Interviewer: What is the target, and where does the binder sit?

Designer: It is a MazG-like nucleotide pyrophosphohydrolase family protein from Bacillaceae. The binder, a nanobody, is modelled against helices that mix hydrophobic and charged side chains.

Interviewer: The target sequence is: MSDKNIVTETQESFYIYIERVARGAMNIAEKIREEQVGEAMNMIADFSEGVMWISQVIELMKNQNYKIDIDPTKLNEFLSEINEGLEREDYVIVADLFEYEIHPFFKQSQGERFIFEG

The starting nanobody is: DVQLVESGGGLVQPGGSLRLSCAASGFTLSPLRMSWFRQAPGKEREFIGAINRFKGRRYYADSEKGRFTISRDNSKNTLYLQMNSLRPEDTAVYYCAATYGFDVYKADEADYWGQGTLVTVSS

The two are predicted to dock like this:
Amino acid sequence: MSDKNIVTETQESFYIYIERVARGAMNIAEKIREEQVGEAMNMIADFSEGVMWISQVIELMKNQNYKIDIDPTKLNEFLSEINEGLEREDYVIVADLFEYEIHPFFKQSQGERFIFEG
Amino acid sequence: DVQLVESGGGLVQPGGSLRLSCAASGFTLSPLRMSWFRQAPGKEREFIGAINRFKGRRYYADSEKGRFTISRDNSKNTLYLQMNSLRPEDTAVYYCAATYGFDVYKADEADYWGQGTLVTVSS
């Protein structure tokens, strides 16, 4: 069925992306600490878009009776904290957020899979 | 099945221009980002530039700033590389890449590659 193929393909992309976000969080922290703020800002923008995509996929899969144990409200909290740190130009706090809070969250999320509940 | 197909390569004289295309297919809902690389004979693949998914912000390698322009046609799901003022050292196979990763400068972060299109700059 073509709809089931799209569901499966989206879930596979989701699993790949979660792993890359975990690495991306560490890379962002490193870029900030190396004072490559311009590159870091580009990567943070990509992270923000990626978080929106993750939230959309979780909602779309819920509509297909799939559940995954990843809390999307935590993602919104991360975005808010990042924005506050950037507004204050407190790059030390932003780097620490990515390394010590965001990275472990996504590292833990790598093992989660969509489970059909229908 | 993600597919990337480059086109537009060929023989061009020094000082000339070429426009390369990369047609993407095989993904419906995806966070993939697209970029251009090239590989000259005997060298490693070299980042040229990328365009992010929102706002259309363009990233370029410092060495190529000013001569090359990346653009995107979302209706055709196609990435373009406009190359102007071409020089013999621009001779290379040009590759389109797509990545889930955030570090677009690194070829080993690319998840998908096209087969490449040859550009030869010679008189």
């Amino acid at each position: 069925m073509s709809d089931k193929n799209i569901v499966t393909e989206t879930q596979e992309s989701f699993y790949i992306y979660i792993e890359r976000v975990a690495r991306g969080a560490m890379n962002i922290a490193e870029k900030i600490r190396e004072e490559q703020v311009g590159e870091a800002m580009n990567m943070i923008a990509d992270f923000s878009e990626g978080v929106m995509w993750i939230s959309q996929v979780i909602e779309l899969m819920k509509n297909q009776n799939y559940k995954i144990d990843i809390d999307p409200t935590k993602l919104n909290e991360f975005l808010s904290e990042i924005n506050e740190g950037l507004e204050r130009e407190d790059y030390v706090i932003v780097a620490d957020l990515f390394e010590y809070e965001i990275h472990p969250f996504f590292k833990q999320s790598q093992g989660e899979r969509f489970i059909f509940e229908g | 099945d993600v597919q990337l197909v480059e086109s537009g390569g060929g023989l061009v004289q020094p000082g000339g221009s070429l426009r390369l295309s990369c047609a993407a297919s095989g993904f419906t809902l995806s966070p993939l980002r697209m970029s251009w690389f090239r590989q000259a004979p005997g060298k490693e693949r070299e980042f040229i530039g990328a365009i992010n998914r929102f706002k259309g912000r363009r990233y370029y390698a410092d060495s190529e700033k000013g001569r090359f322009t990346i653009s995107r046609d979302n209706s055709k799901n196609t990435l373009y590389l406009q190359m102007n003022s071409l020089r013999p050292e621009d001779t290379a196979v040009y590759y389109c890449a797509a990545t889930y990763g955030f570090d677009v400068y690194k070829a080993d972060e690319a998840d998908y590659w096209g087969q490449g299109t040859l550009v030869t700059v010679s008189s």

How are mutants judged?

Designer: Structures and binding changes alike are computed predictions, not measurements. Each mutant is made from the incumbent, the best design so far, and compared with it. Numbering is sequential, following no antibody scheme.

Interviewer: In the binder, Pro31 of CDR1 rests against target Tyr17 and Trp53, while Gly101 of CDR3 grazes target Arg20. Is binding impaired by P31Y/G101K?

Designer: Yes, severely, in the prediction. The mutant has no reliable placement on the target. Either larger side chain might crowd the interface, but their effects can't be separated.

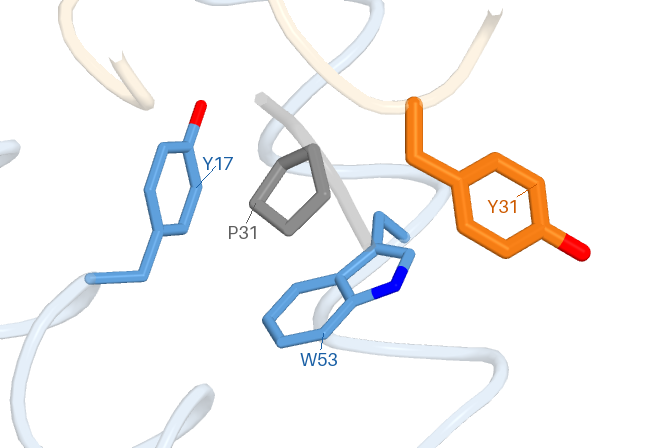
P31Y near target Tyr17 and Trp53, with the mutant laid onto the earlier pose, the old side chain gray, the new one orange and target residues blue. Only one of the repeated predictions is pictured each time, with dashes for its possible hydrogen bonds; the text follows the consensus of the predictions, so the two can differ.

Interviewer: Binder Phe102, in CDR3, touches target Tyr17, Val21, Gly24, Met43, Asp46 and Phe47. Can F102L out-bind the incumbent?

Designer: Yes, it is predicted to, and it takes over. Leucine keeps target Gly24, Asp46 and Phe47, and binder Asn52 gains a hydrogen bond to that aspartate. A smaller hydrophobic side chain may settle more easily between the helices.

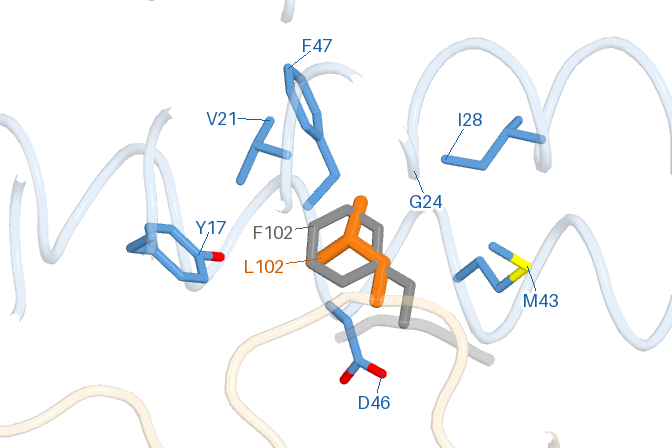
F102L among target Tyr17, Val21, Gly24, Met43, Asp46 and Phe47.

Interviewer: Binder Asn52, in CDR2, hydrogen-bonds to target Asp46 and Glu49, and binder Leu102 has the contacts you just described. Does N52H/L102Y enhance binding?

Designer: No, predicted binding drops sharply, and no trustworthy pose emerges. Tyrosine may bring too much bulk and polarity to a mostly nonpolar spot, though histidine could also be responsible.

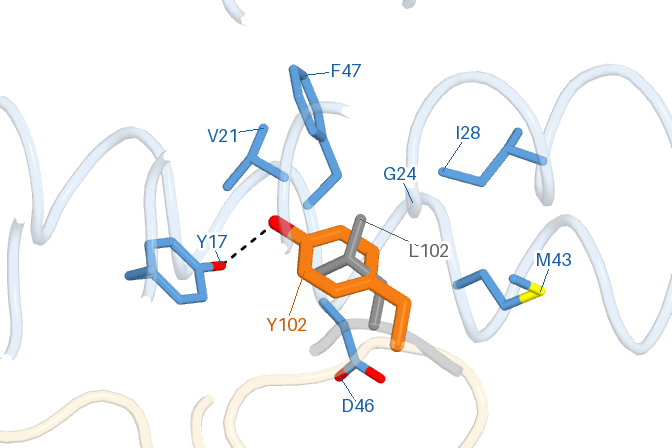
L102Y with target residues including Val21, Gly24, Asp46 and Phe47.

Interviewer: Binder Pro31 still meets target Tyr17 and Trp53, and binder Asn52 the two acids. Is binding impaired by P31I/N52R?

Designer: No, it's predicted to be preserved, and the incumbent stays. Isoleucine touches the same rings. Arginine forms a salt bridge with target Asp46, hydrogen-bonds to the backbone of target Asn42 and lies against target Glu49. These contacts look attractive, yet the pair brings no net gain.

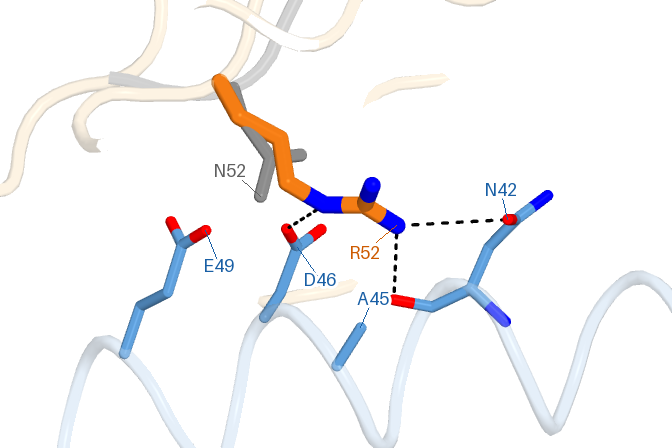
N52R beside target Asn42, Ala45, Asp46 and Glu49.

Interviewer: Binder Leu102 sits against target Gly24, Asp46 and Phe47, and its neighbor Asp103 hydrogen-bonds to target Asn27. Can L102W/D103L out-bind the incumbent?

Designer: No, it falls far short in the prediction, with no dependable pose. Tryptophan may be too large, and the second swap removes a hydrogen-bonding group. Either could matter.

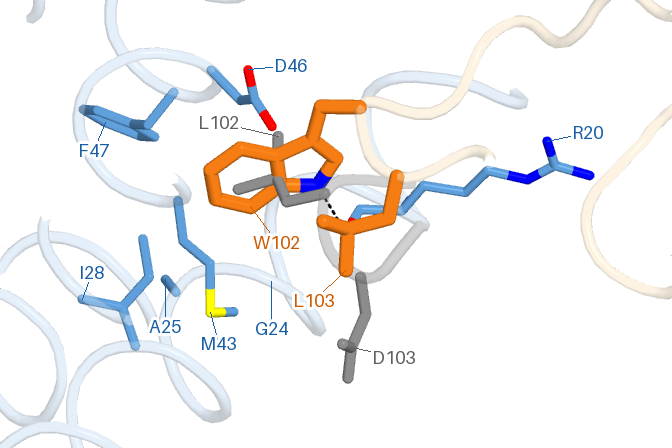
L102W/D103L with target residues including Gly24, Ile28, Met43 and Phe47.

Interviewer: Binder Tyr100, in CDR3, hydrogen-bonds to target Ser13 and leans on it and target Ile16. Does Y100D enhance binding?

Designer: No, it reduces predicted binding. Aspartate keeps the bond to target Ser13 and meets target Trp53, adding a backbone hydrogen bond, but the pose shifts. Binder Thr28, Leu29 and Leu32 gain contacts, while binder Pro31, Arg33 and Tyr59 lose some. The ring probably helps set the binder's orientation.

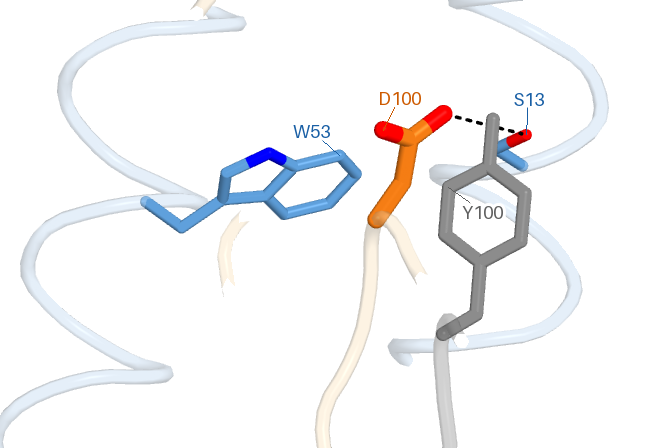
Y100D near target Ser13 and Trp53, with the old binder laid onto the new pose.

Interviewer: Back to binder Asn52, with its hydrogen bonds to target Asp46 and Glu49. Is binding impaired by N52Y?

Designer: Yes, impaired, as modelled. Tyrosine lies against both acids but hydrogen-bonds to neither. Covering carboxylates without offering a polar partner is likely costly.

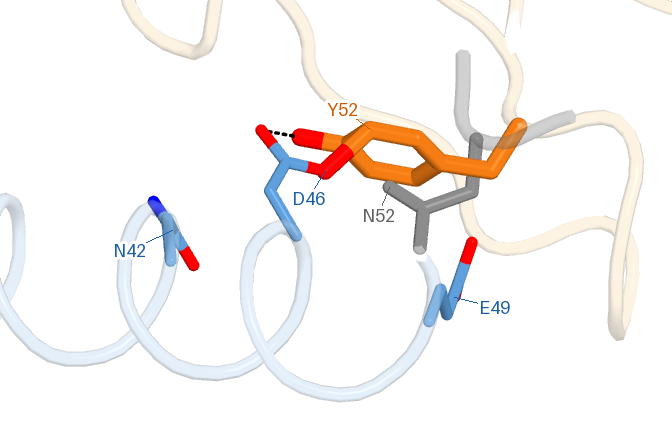
N52Y beside target Asn42, Asp46 and Glu49.

Interviewer: Binder Tyr105, in CDR3, rests on target Lys31 and hydrogen-bonds to it. Can Y105D out-bind the incumbent?

Designer: No, the prediction is a tie, so tyrosine stays. Aspartate loses those contacts and sits near the like charge of target Glu39. The contacts don't explain why that is tolerated.

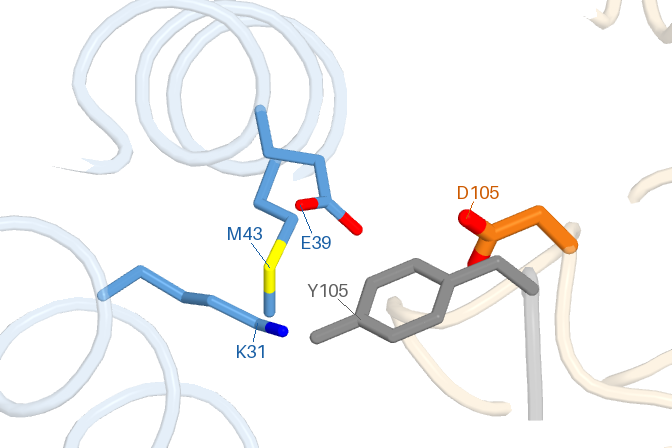
Y105D near target Lys31, Glu39 and Met43.

Interviewer: Consider binder Pro31 alone, against target Tyr17 and Trp53. Does P31I enhance binding?

Designer: Yes, it enhances predicted binding and is carried forward. Isoleucine meets the same rings, perhaps more snugly in this design, and binder Asp103 gains a salt bridge with target Lys31. This suggests that N52R cancels the benefit in the earlier pair.

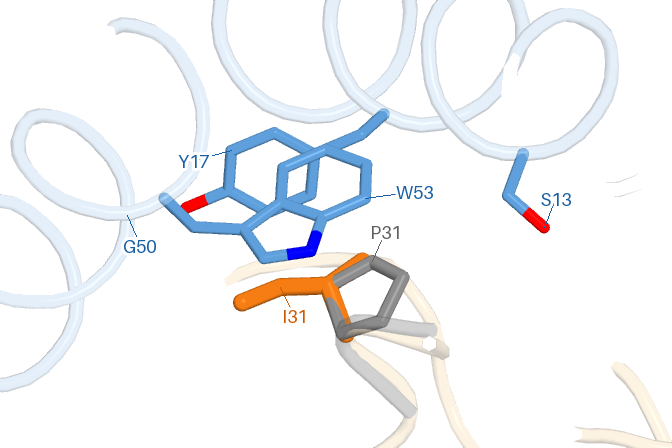
P31I among target Ser13, Tyr17, Gly50 and Trp53.

Interviewer: Binder Leu29, in CDR1, only brushes target Ile6, Thr10 and Trp53, while binder Lys55, in CDR2, lies against target Glu49. Is binding impaired by L29F/K55T?

Designer: Not at all; it's predicted to be enhanced, and both swaps are kept. Phenylalanine nestles against target Thr10, Trp53, Val57 and Leu60, and threonine hydrogen-bonds to target Glu49. Binder Phe54 also picks up target Met52 and Gln56, and binder Arg57 a salt bridge with target Asp46. Fuller packing, the hydrogen bond or both may be responsible.

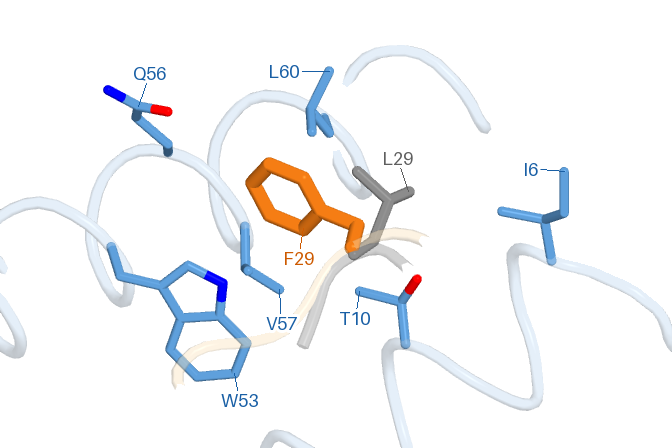
L29F with target residues including Thr10, Trp53, Val57 and Leu60.

Interviewer: Binder Arg57, in CDR2, now forms salt bridges with target Asp46 and Glu49 and touches target Ala45. Can R57Y out-bind the incumbent?

Designer: No, its computed binding falls short. Tyrosine merely grazes target Asn42. Binder Arg33 gains a salt bridge with target Glu49, but binder Thr55 loses its hydrogen bond there, and binder Phe54 leaves target Trp53 and Gln56. The acidic patch seems to favor a positive charge at binder position 57.

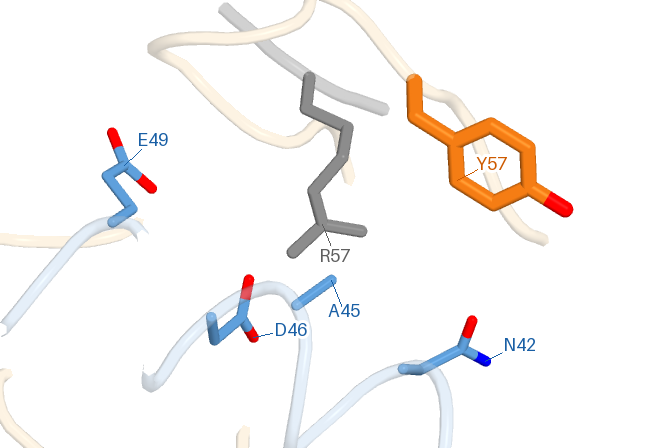
R57Y near target Asn42, Ala45, Asp46 and Glu49.

Interviewer: Binder Phe29 contacts target Thr10, Trp53, Val57 and Leu60. Does F29Y enhance binding?

Designer: No, it greatly reduces predicted binding, leaving no convincing pose. The only addition is a hydroxyl, which may lack room or a hydrogen-bond partner in this largely hydrophobic patch.

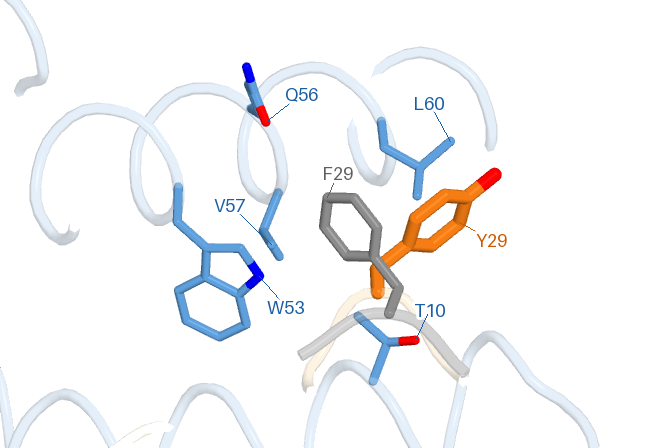
F29Y among target Thr10, Trp53, Gln56, Val57 and Leu60.

Interviewer: Binder Ile31 touches target Tyr17 and Trp53, and binder Phe54, in CDR2, touches target Met52, Trp53 and Gln56. Is binding impaired by I31P/F54L?

Designer: No, modelled binding improves, making this the incumbent. Proline keeps both rings, and leucine touches just target Trp53. Binder Tyr100 gains target Tyr17, while binder Tyr105 loses its packing against target Asn42. Since isoleucine beats proline in the earlier setting, it is tempting to credit leucine, but neither swap is isolated here.

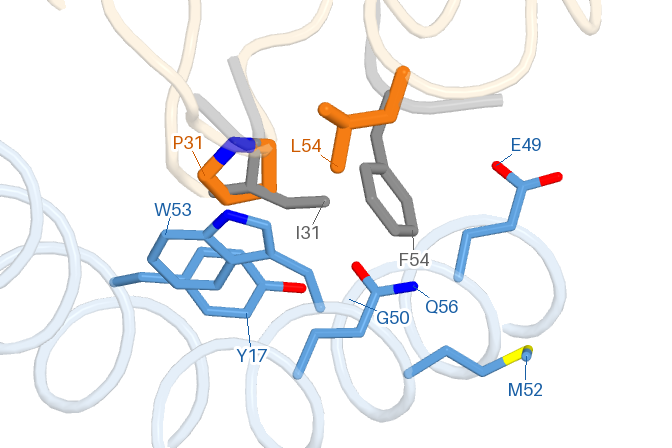
I31P/F54L with target residues including Tyr17, Met52, Trp53 and Gln56.

Interviewer: Binder Asn52 now hydrogen-bonds to target Glu49. Binder Tyr105 lies on target Glu39 and Met43 and hydrogen-bonds to target Asn42. Can N52T/Y105T out-bind the incumbent?

Designer: No, it is predicted to bind less well. Binder Thr52 keeps the hydrogen bond, but Thr105 has no stable contact. Binder Leu54 trades target Trp53 for Glu49, and binder Lys106 approaches the like charge of target Lys31. Losing the ring may matter in this setting, but the Y105D tie cautions against blaming it alone.

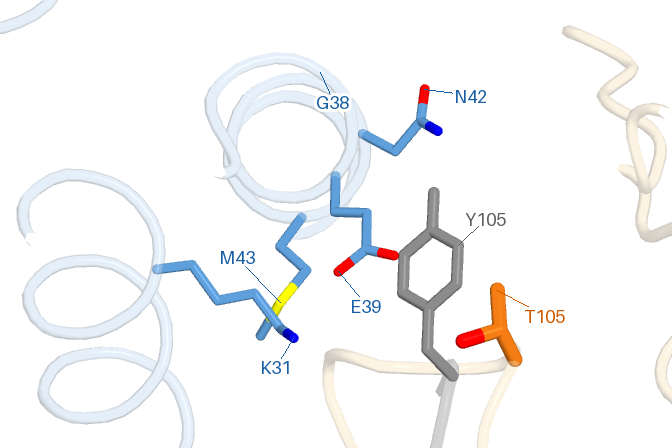
Y105T near target Lys31, Glu39, Asn42 and Met43.

Interviewer: Binder Leu102 now meets target Val21, Gly24, Asp46 and Phe47. Does L102I enhance binding?

Designer: No, it reduces computed binding. Isoleucine exchanges target Val21 for Ile28. Binder Tyr100 loses target Tyr17, and binder Asp103 its salt bridge. The size is unchanged, so branching nearer the backbone probably disturbs the loop's fit.

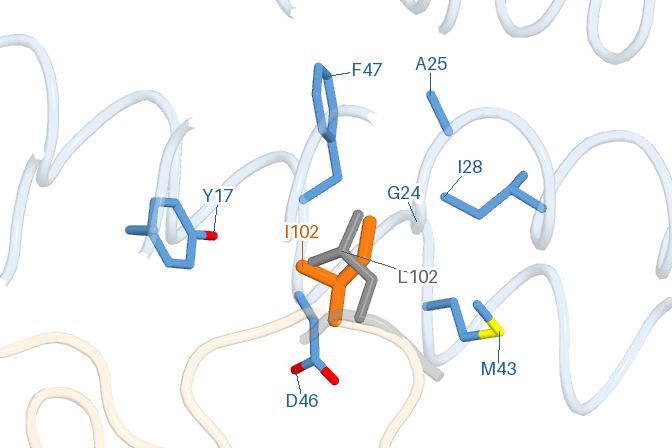
L102I with target residues including Gly24, Ile28, Asp46 and Phe47.

Interviewer: Binder Pro31 is again lying against target Tyr17 and Trp53. Is binding impaired by P31F?

Designer: Yes, the predicted loss is large. Phenylalanine keeps both rings and also reaches target Asp46, Glu49 and Gly50. However, binder Leu54 loses target Trp53, and binder Tyr100 its hydrogen bond to target Ser13. The ring may act as a wedge, touching more while dislodging other contacts.

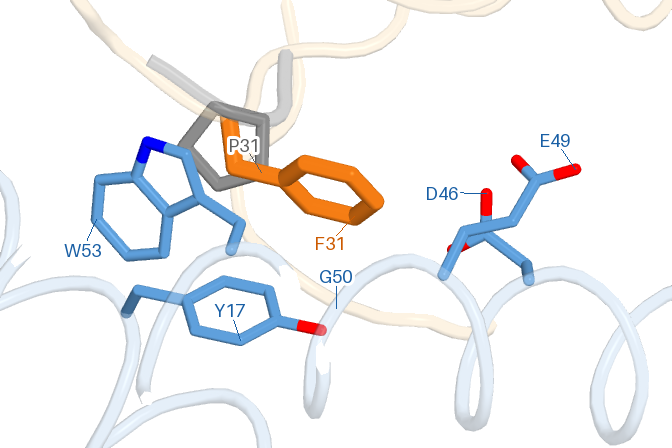
P31F among target Tyr17, Asp46, Glu49, Gly50 and Trp53.

Interviewer: In the incumbent, neither Arg53 of CDR2 nor Asp108 of CDR3 touches the target consistently. Can R53Q/D108E out-bind it?

Designer: Yes, it can in the prediction, and both swaps are kept. Neither new residue makes a lasting contact, while binder Thr28 loses target Glu9 and binder Phe29 loses target Val57. The contacts don't account for this gain.

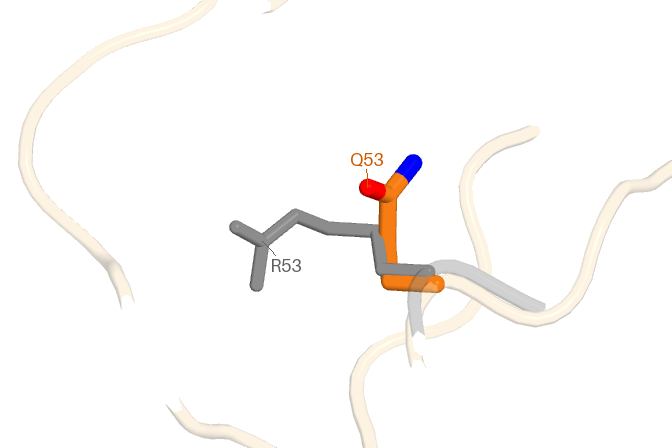
R53Q, with no target residue close enough to be drawn.

Interviewer: Which design is best overall?

Designer: That one, which is predicted to bind far better than the start, with a confidently modelled interface. It carries L29F/R53Q/F54L/K55T/F102L/D108E, with proline restored at position 31.

Its sequence is: DVQLVESGGGLVQPGGSLRLSCAASGFTFSPLRMSWFRQAPGKEREFIGAINQLTGRRYYADSEKGRFTISRDNSKNTLYLQMNSLRPEDTAVYYCAATYGLDVYKAEEADYWGQGTLVTVSS

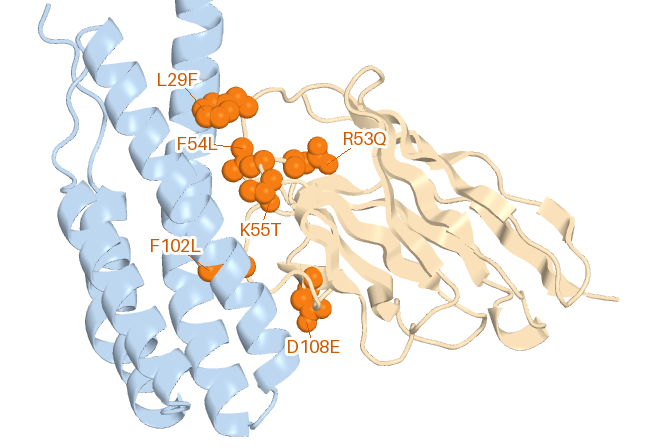
The whole final complex, with the target pale blue, the binder pale orange and side chains that differ from the start as orange spheres.

Interviewer: So what does this target want from a binder?

Designer: The predictions favor hydrophobic side chains of the right shape. Binder position 102 prefers leucine, against target Val21, Gly24 and Phe47. Around target Trp53, the favored designs carry phenylalanine at binder position 29, proline or isoleucine at 31, and leucine at 54. Binder Tyr100 lies along the target helix from Ser13 to Arg20.

They also favor hydrogen-bond donors and positive charges facing target Asp46 and Glu49, supplied by binder Arg33, Asn52, Thr55, Arg57 and Tyr59. Binder Asp103, Glu109 and Asp111 pair with target Lys31, Arg23 and Arg20 respectively, though no single swap tests those bridges.

On the binder, the predictions argue against a hydroxyl on the ring at 29, an aromatic ring at 31, tyrosine at 52 or 57, aspartate at 100, and isoleucine or aromatic bulk at 102. They tend to favor a side chain that fits its patch and leaves neighboring contacts intact over one that simply touches more.